Substitutions in a minibinder against phosphoribosylglycinamide formyltransferase

The target is a bacterial phosphoribosylglycinamide formyltransferase.

Target sequence: MSEDLQPARTEPLKIGVLISGSGTNLQALIDAIDAGTLNAQIVIVISSKPEAKGLLRAQKAGIQTLSLNPGVYENARVANTLIAEELQRAGAEYVVMAGYMRKVTEEILHAFPDRVVNLHPALLPSFVGAHAIRDAFESGVKVTGVTVHFANEEYDRGPIIAQRAVNIEEEDTLETLEERIHEVEHVILPEVVQLISEGRVEVRPNRTVHISR

Starting binder sequence: MKELVEKLKREVREEYGDNVTIEEKYVKGKTVLYVHAYKDGREIAPDIIVISENGYYIIRRPP

Backbone model:
Amino acid sequence: MSEDLQPARTEPLKIGVLISGSGTNLQALIDAIDAGTLNAQIVIVISSKPEAKGLLRAQKAGIQTLSLNPGVYENARVANTLIAEELQRAGAEYVVMAGYMRKVTEEILHAFPDRVVNLHPALLPSFVGAHAIRDAFESGVKVTGVTVHFANEEYDRGPIIAQRAVNIEEEDTLETLEERIHEVEHVILPEVVQLISEGRVEVRPNRTVHISR
Amino acid sequence: MKELVEKLKREVREEYGDNVTIEEKYVKGKTVLYVHAYKDGREIAPDIIVISENGYYIIRRPP
């Protein structure tokens, strides 16, 4: 029986969101906040690409943005230092990687220890890497899923917070599977961030995550 | 740096047409472009582009 329940928050959890593309997971977070089902405030959206369509979603929602041109990433440490500084300046407590396609390095991970949340479209530890949906589809597995985990220095190996299974149907194409996975992502990611906002997510000494009641 | 600055100005003007002004300042070794886009006389897209001497740039949009 856990004795260390966190006090309920009265203020929204302040999060920074990292994107590289369309921002549909960012939009899911925005929508959950607007609906009152997620007690969070997105204090900044940072994109690794100036042309990322997800920036438009943030701007429409009145959220400040920062984008970095690809040249900044020629030195990953420089890019990660800039991002960490901007996240801290904006007052982020947690960082959510929502379709962020660049490597997060120690500059961010040490500024936000056990506070960088990543979403991976597979049932980790299976199908690590950038092509997880395609790899699962082509492998012949009948069940894949979505994993939300804390990022660490070992890509896709941080403590798992939540997982959801997704069936691969016989009539699926890669595209229909991708759509189903994205629908699940849009549900699980706001749910995990809400659990964090409720103080129910604990990384234990053995590096597993406990979700309290 | 001058070529990148002019390229970025062109891209801003292509996006907003005649409804934009760009203020250029030089601050602590960086070129800063303040982009003021307007619609119906109201500002709609205030961007700040910070361009480093190394040719890197970031775009900040205040809330």

Every structure and every effect on binding described here is computed rather than measured.

The first variant changes binder Tyr57 to Ser and Pro62 to Gln. In the starting design, which serves as the reference, Tyr57 lies against target Pro50 and Asn69 and hydrogen bonds to Asn69 through its backbone, while Pro62 grazes target Gln64. The variant ranks far lower and has no reliable bound pose. Losing the aromatic ring is a plausible cause, but the two substitutions cannot be separated.

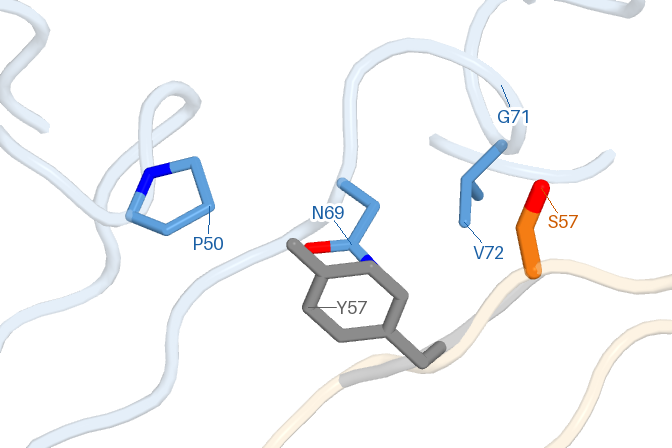
Binder Tyr57 to Ser, with the old side chain gray, the new one orange, and target Pro50, Asn69, Gly71 and Val72 blue. Only one of the repeated predictions is pictured each time, with dashes for its possible hydrogen bonds; the text counts only contacts that most of the models share.

The next variant pairs Arg61 to Thr with Pro62 to His. Binder Arg61 rests on target Gln59, hydrogen bonds to it, and pairs backbones with target Thr65; Pro62 has only its light contact with Gln64. This one comes out behind in the prediction. Its placement is uncertain, so neither new residue has contacts to interpret, and either could be responsible.

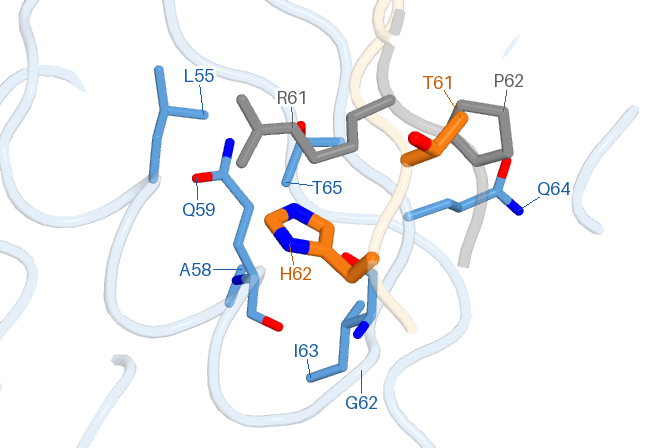
Binder Arg61 to Thr and Pro62 to His, overlaid on the reference pose near target Gln59, Gln64 and Thr65.

Arg61 to Lys, made alone, keeps the positive charge on the binder residue that meets target Gln59 and Thr65. It ranks higher and becomes the reference. Lys61 gives up both contacts and only brushes target Gln64, which hardly explains a gain. The binder strand, however, now sits one residue out of step with its starting alignment: Tyr56 takes over target Pro50 and Asn69, Tyr57 moves onto the target's leucines, and Ile58 pairs with target Ser67. The benefit may come from this new register.

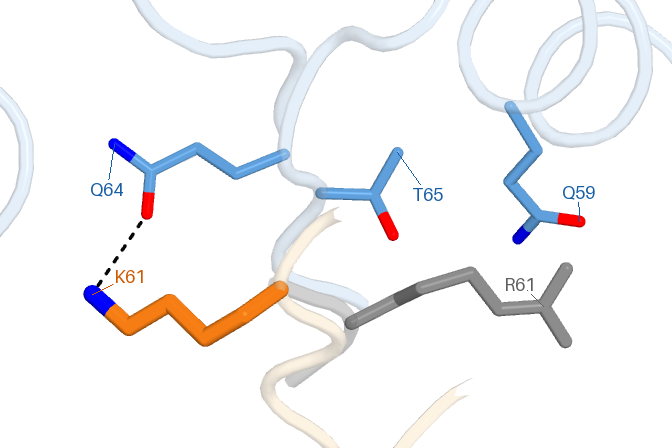
Binder Arg61 to Lys, with target Gln59, Gln64 and Thr65.

Gly17 to Lys alters a binder loop that has no lasting contact with the target. The ranking is essentially unchanged, and the reference keeps Gly17. The lysine finds no steady partner either, so it is probably too remote for its charge to matter.

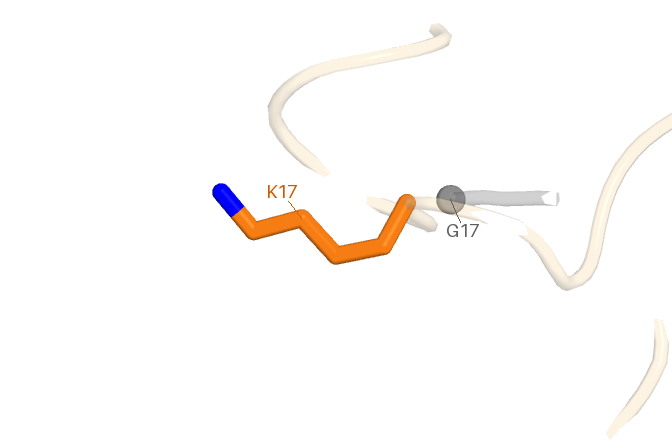
Binder Gly17 to Lys, with no target residue near enough to draw.

Ile58 to Asp falls in the middle of the binder's contact strand, where the isoleucine shares a backbone hydrogen bond with target Ser67. The prediction puts it far behind, with no dependable pose. Aspartate could in principle make the same bond, but it is charged and a poor strand former, so it may unsettle the conformation that the pairing needs.

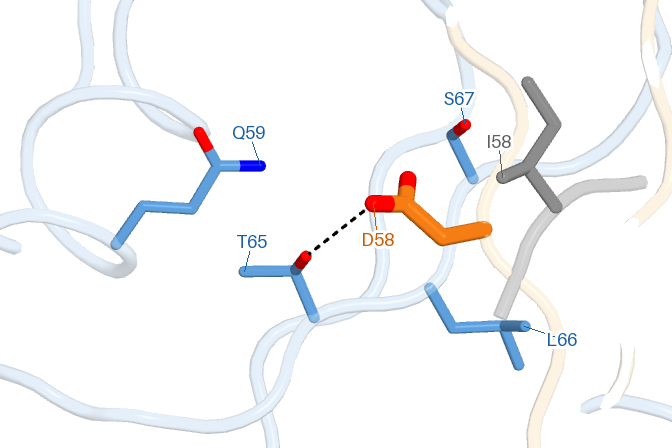
Binder Ile58 to Asp, with target Gln59, Thr65, Leu66 and Ser67.

Pro62 to Ile changes the binder's tail, where the proline now rests against target Gly62 and Gln64. The variant comes out about level and is not carried forward. Ile62 only skims Gln64, while binder Pro63 picks up packing against target Gly62 and Ile63. Contact lost at one tail position seems to be recovered at the next.

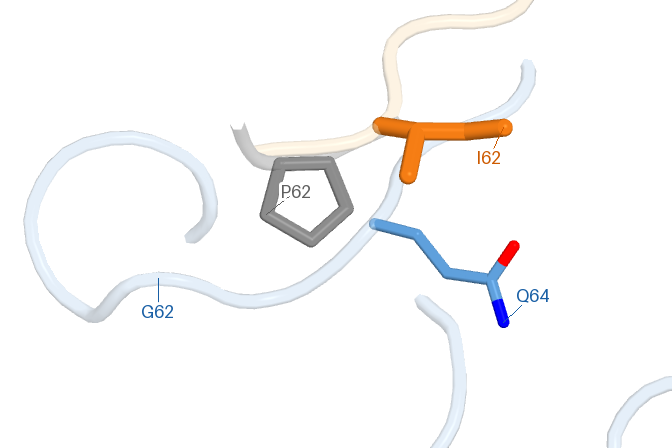
Binder Pro62 to Ile, beside target Gly62 and Gln64.

Ile58 to Asn puts a neutral, polar side chain on the binder residue paired with target Ser67. It ranks far lower, and no bound arrangement emerges clearly. Charge alone therefore cannot account for the aspartate result. Both substitutions remove a branched, hydrophobic side chain well suited to a strand, which is the likelier common cause.

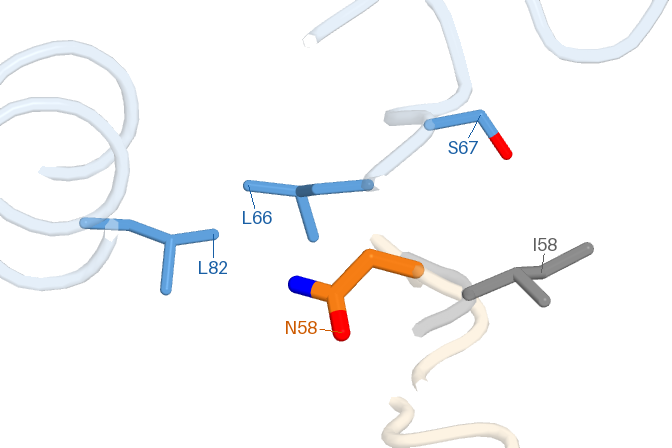
Binder Ile58 to Asn, overlaid on the reference pose with target Leu66, Ser67 and Leu82.

Asn54 to Trp and Tyr56 to His come together. Binder Asn54, in the loop before the strand, lightly touches target Asn69, Gly71, Val72 and Glu74; Tyr56 covers target Pro50 and Asn69 and bonds to Asn69 through its backbone. The pair ranks lower. The pose shifts, with Trp54 lying on target Val72, Val78 and Leu82, and binder Ile59 settling on target Leu66. His56 retains packing and backbone pairing with Asn69 but loses Pro50 and a further hydrogen bond to Asn69. The added hydrophobic contact apparently fails to offset these changes, though neither substitution can be singled out.

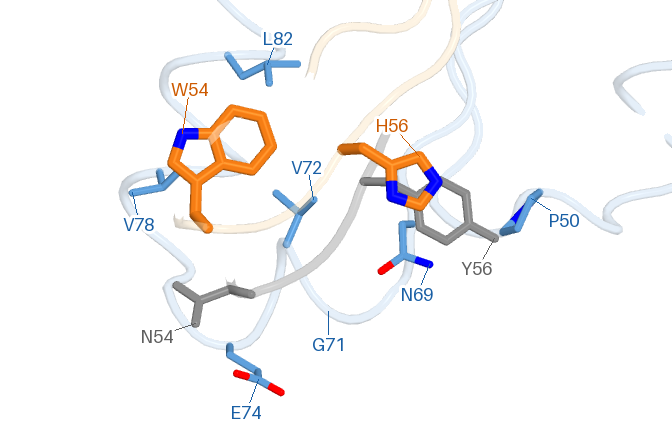
Binder Asn54 to Trp and Tyr56 to His, with target Pro50, Asn69, Val72, Val78 and Leu82.

Another variant combines Tyr56 to Leu with Tyr57 to Met. Binder Tyr56 sits on target Pro50 and Asn69, and Tyr57 on the hydrophobic patch of target Leu66, Leu68 and Leu82. It comes out far behind and cannot be placed with confidence. Both replacements are hydrophobic, which suggests that at least one site needs something more particular to tyrosine, such as its broad, flat ring.

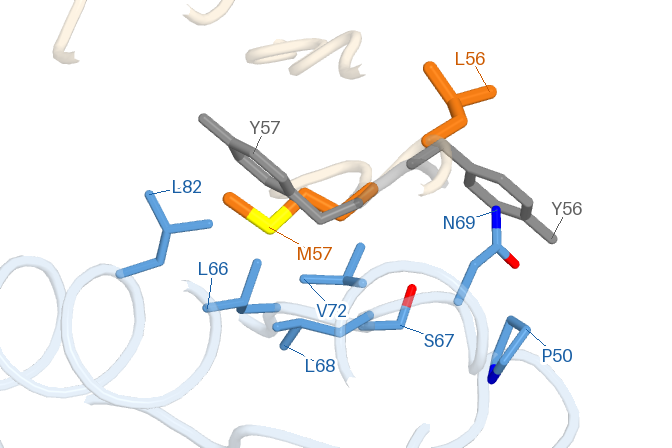
Binder Tyr56 to Leu and Tyr57 to Met, with target Pro50, Leu66, Leu68, Asn69 and Leu82.

Gly55 to Ala adds a methyl group at the start of the binder strand, where glycine makes only glancing contact with target Asn69 and Val72. This variant comes out ahead and is the new reference, carrying Ala55 and Lys61. Ala55 fits against target Gly71 and Val72, and the backbone of binder Asn54 gains a hydrogen bond to Asn69. The methyl probably fills a small gap while also making the backbone less flexible.

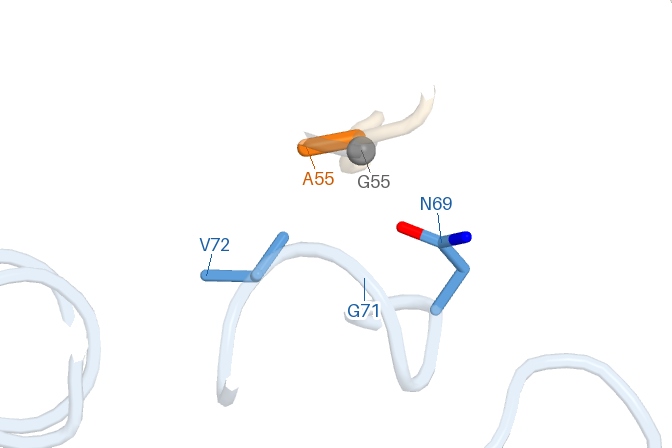
Binder Gly55 to Ala, with target Asn69, Gly71 and Val72.

Ile58 to Pro returns to the binder's backbone link with target Ser67. The result ranks far below the reference, without a trustworthy pose. Proline has no amide hydrogen to donate and its ring distorts a regular strand, so it likely disrupts the pairing in addition to removing the isoleucine side chain.

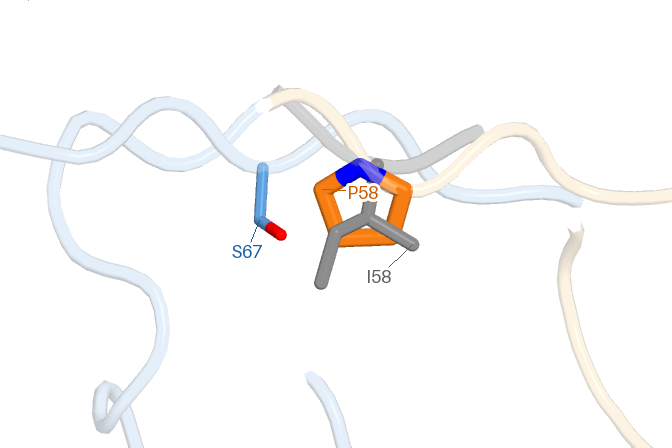
Binder Ile58 to Pro, overlaid on the reference pose beside target Ser67.

Ile59 to Thr alters a binder residue that only just reaches target Thr65, Leu66 and Glu86. The prediction places it far behind and settles on no clear pose. Such light contacts do not explain so large a drop. Threonine keeps the branched shape but is smaller and more polar, so hydrophobic bulk may matter here, perhaps for the binder's own fold.

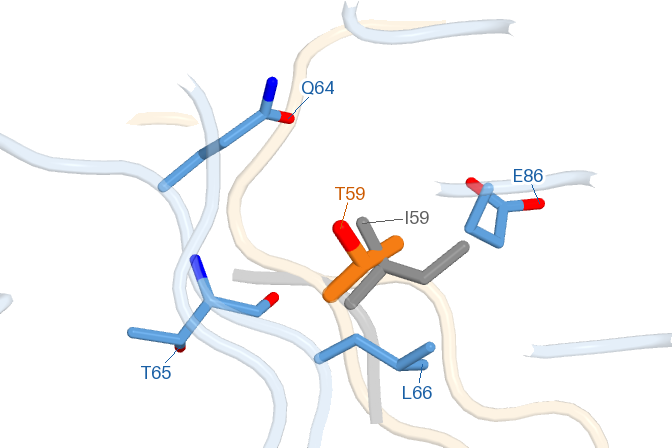
Binder Ile59 to Thr, overlaid on the reference pose with target Gln64, Thr65, Leu66 and Glu86.

Glu43 to Leu is combined with Lys61 to Arg. Binder Glu43, on another strand, has no steady contact with the target, and Lys61 brushes target Gln64. The variant ranks higher, and both substitutions join Ala55 in the reference. Arg61 now forms a salt bridge with target Glu86, whereas in the starting design it met Gln59. Leu43 stays off the interface, and binder Pro62 loses its packing against target Gly62. The salt bridge is a plausible source of the gain, but an effect of Leu43 within the binder cannot be excluded.

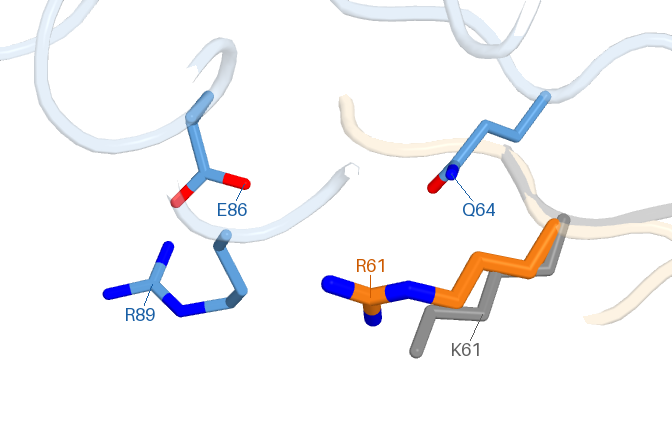
Binder Lys61 to Arg, with target Gln64, Glu86 and Arg89.

Asn54 to Asp and Arg60 to Glu introduce two acidic side chains. Binder Asn54 hydrogen bonds to target Glu74 and, through its backbone, to Asn69; Arg60 hydrogen bonds to target Gln59 and pairs backbones with Thr65. This variant ranks far lower, and its position on the target is unresolved. Asp54 may be repelled by Glu74, and the shorter Glu60 may lose Gln59, but their shares in the result are unknown.

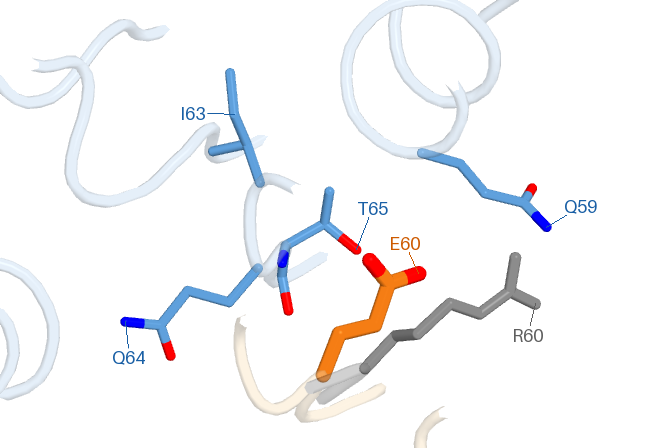
Binder Arg60 to Glu, overlaid on the reference pose with target Gln59, Ile63, Gln64 and Thr65.

Asn54 to Lys places a positive charge on the binder residue that bonds to target Asn69 and Glu74. It comes out behind in the prediction. Lys54 keeps the backbone bond to Asn69 and forms a salt bridge with Glu74, so the contacts offer no obvious reason. Possibly an exposed ion pair on a long, flexible side chain is worth less than asparagine's compact hydrogen bond and its ease in turns.

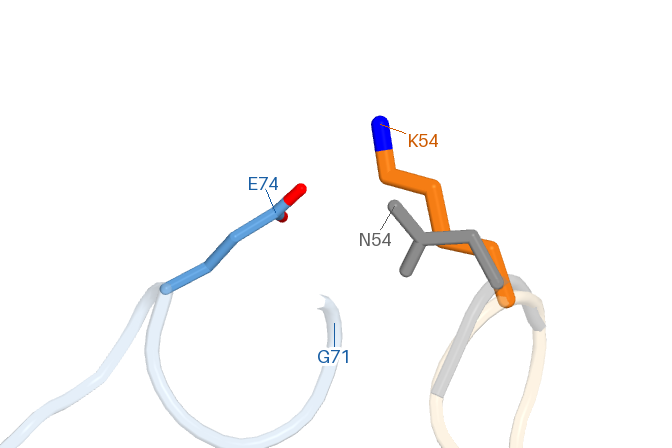
Binder Asn54 to Lys, with target Gly71 and Glu74.

Ile58 to Tyr sets a large aromatic side chain on the binder residue opposite target Ser67. The variant falls far behind the reference and yields no convincing pose. Since Asp, Asn and Pro fare similarly, the position appears to favor isoleucine's compact, branched, nonpolar shape, although its only steady target contact is through the backbone.

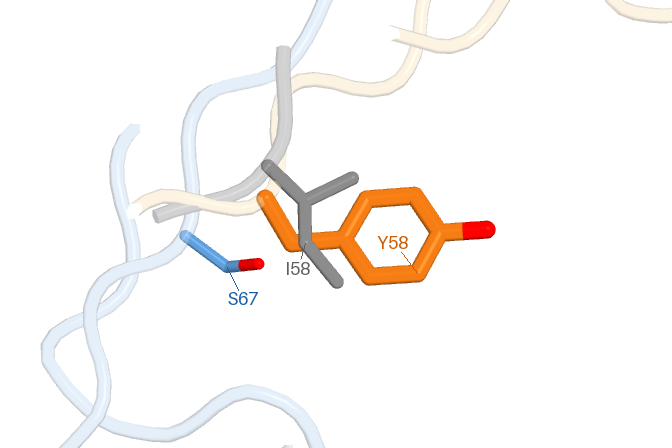
Binder Ile58 to Tyr, overlaid on the reference pose beside target Ser67.

The best design overall carries Glu43 to Leu and Gly55 to Ala, with position 61 back at its original Arg. It ranks far higher than the starting design, and its interface is predicted with confidence.

Final binder sequence: MKELVEKLKREVREEYGDNVTIEEKYVKGKTVLYVHAYKDGRLIAPDIIVISENAYYIIRRPP

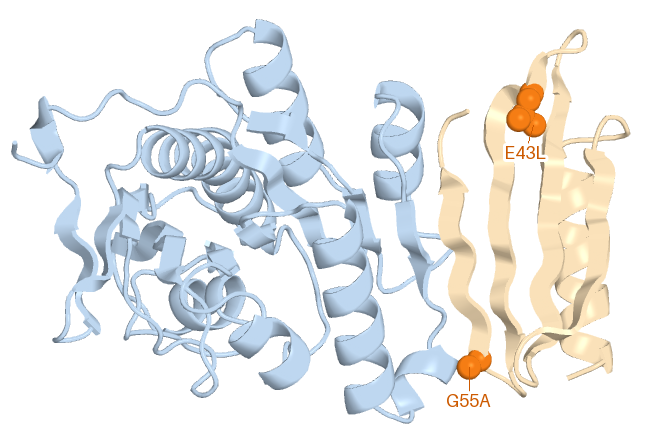
The whole final complex, with the target pale blue, the binder pale orange, and the substituted binder side chains Leu43 and Ala55 as orange spheres.

Against this target, the predictions favor a binder strand that pairs with the target's backbone, joining binder Tyr56, Ile58 and Arg60 to target Asn69, Ser67 and Thr65, respectively. At one end, they favor a compact, neutral Asn54 bonding to target Glu74 and a small Ala55 against target Gly71 and Val72. In the middle, they favor aromatic rings, with Tyr56 on target Pro50 and Asn69 and Tyr57 on target Leu66, Leu68 and Leu82, followed by branched, hydrophobic isoleucines at 58 and 59. At the other end, the long side chains of Arg60 and Arg61 reach target Gln59 and Glu86, and Pro62 rests on target Ile63 and Gln64. Support for the tyrosines and arginines comes from their modelled contacts and from paired substitutions, so their individual worth is less certain.

The predictions disfavor polar residues, proline or a bulky ring at binder position 58, threonine at 59, lysine at 54, acids at 54 and 60 together, and the loss of both tyrosine rings. Lysine at 17 and isoleucine at 62 make little difference. Because a single substitution can shift the modelled strand by one residue, each side chain is best judged against the target residues it faces in the current register.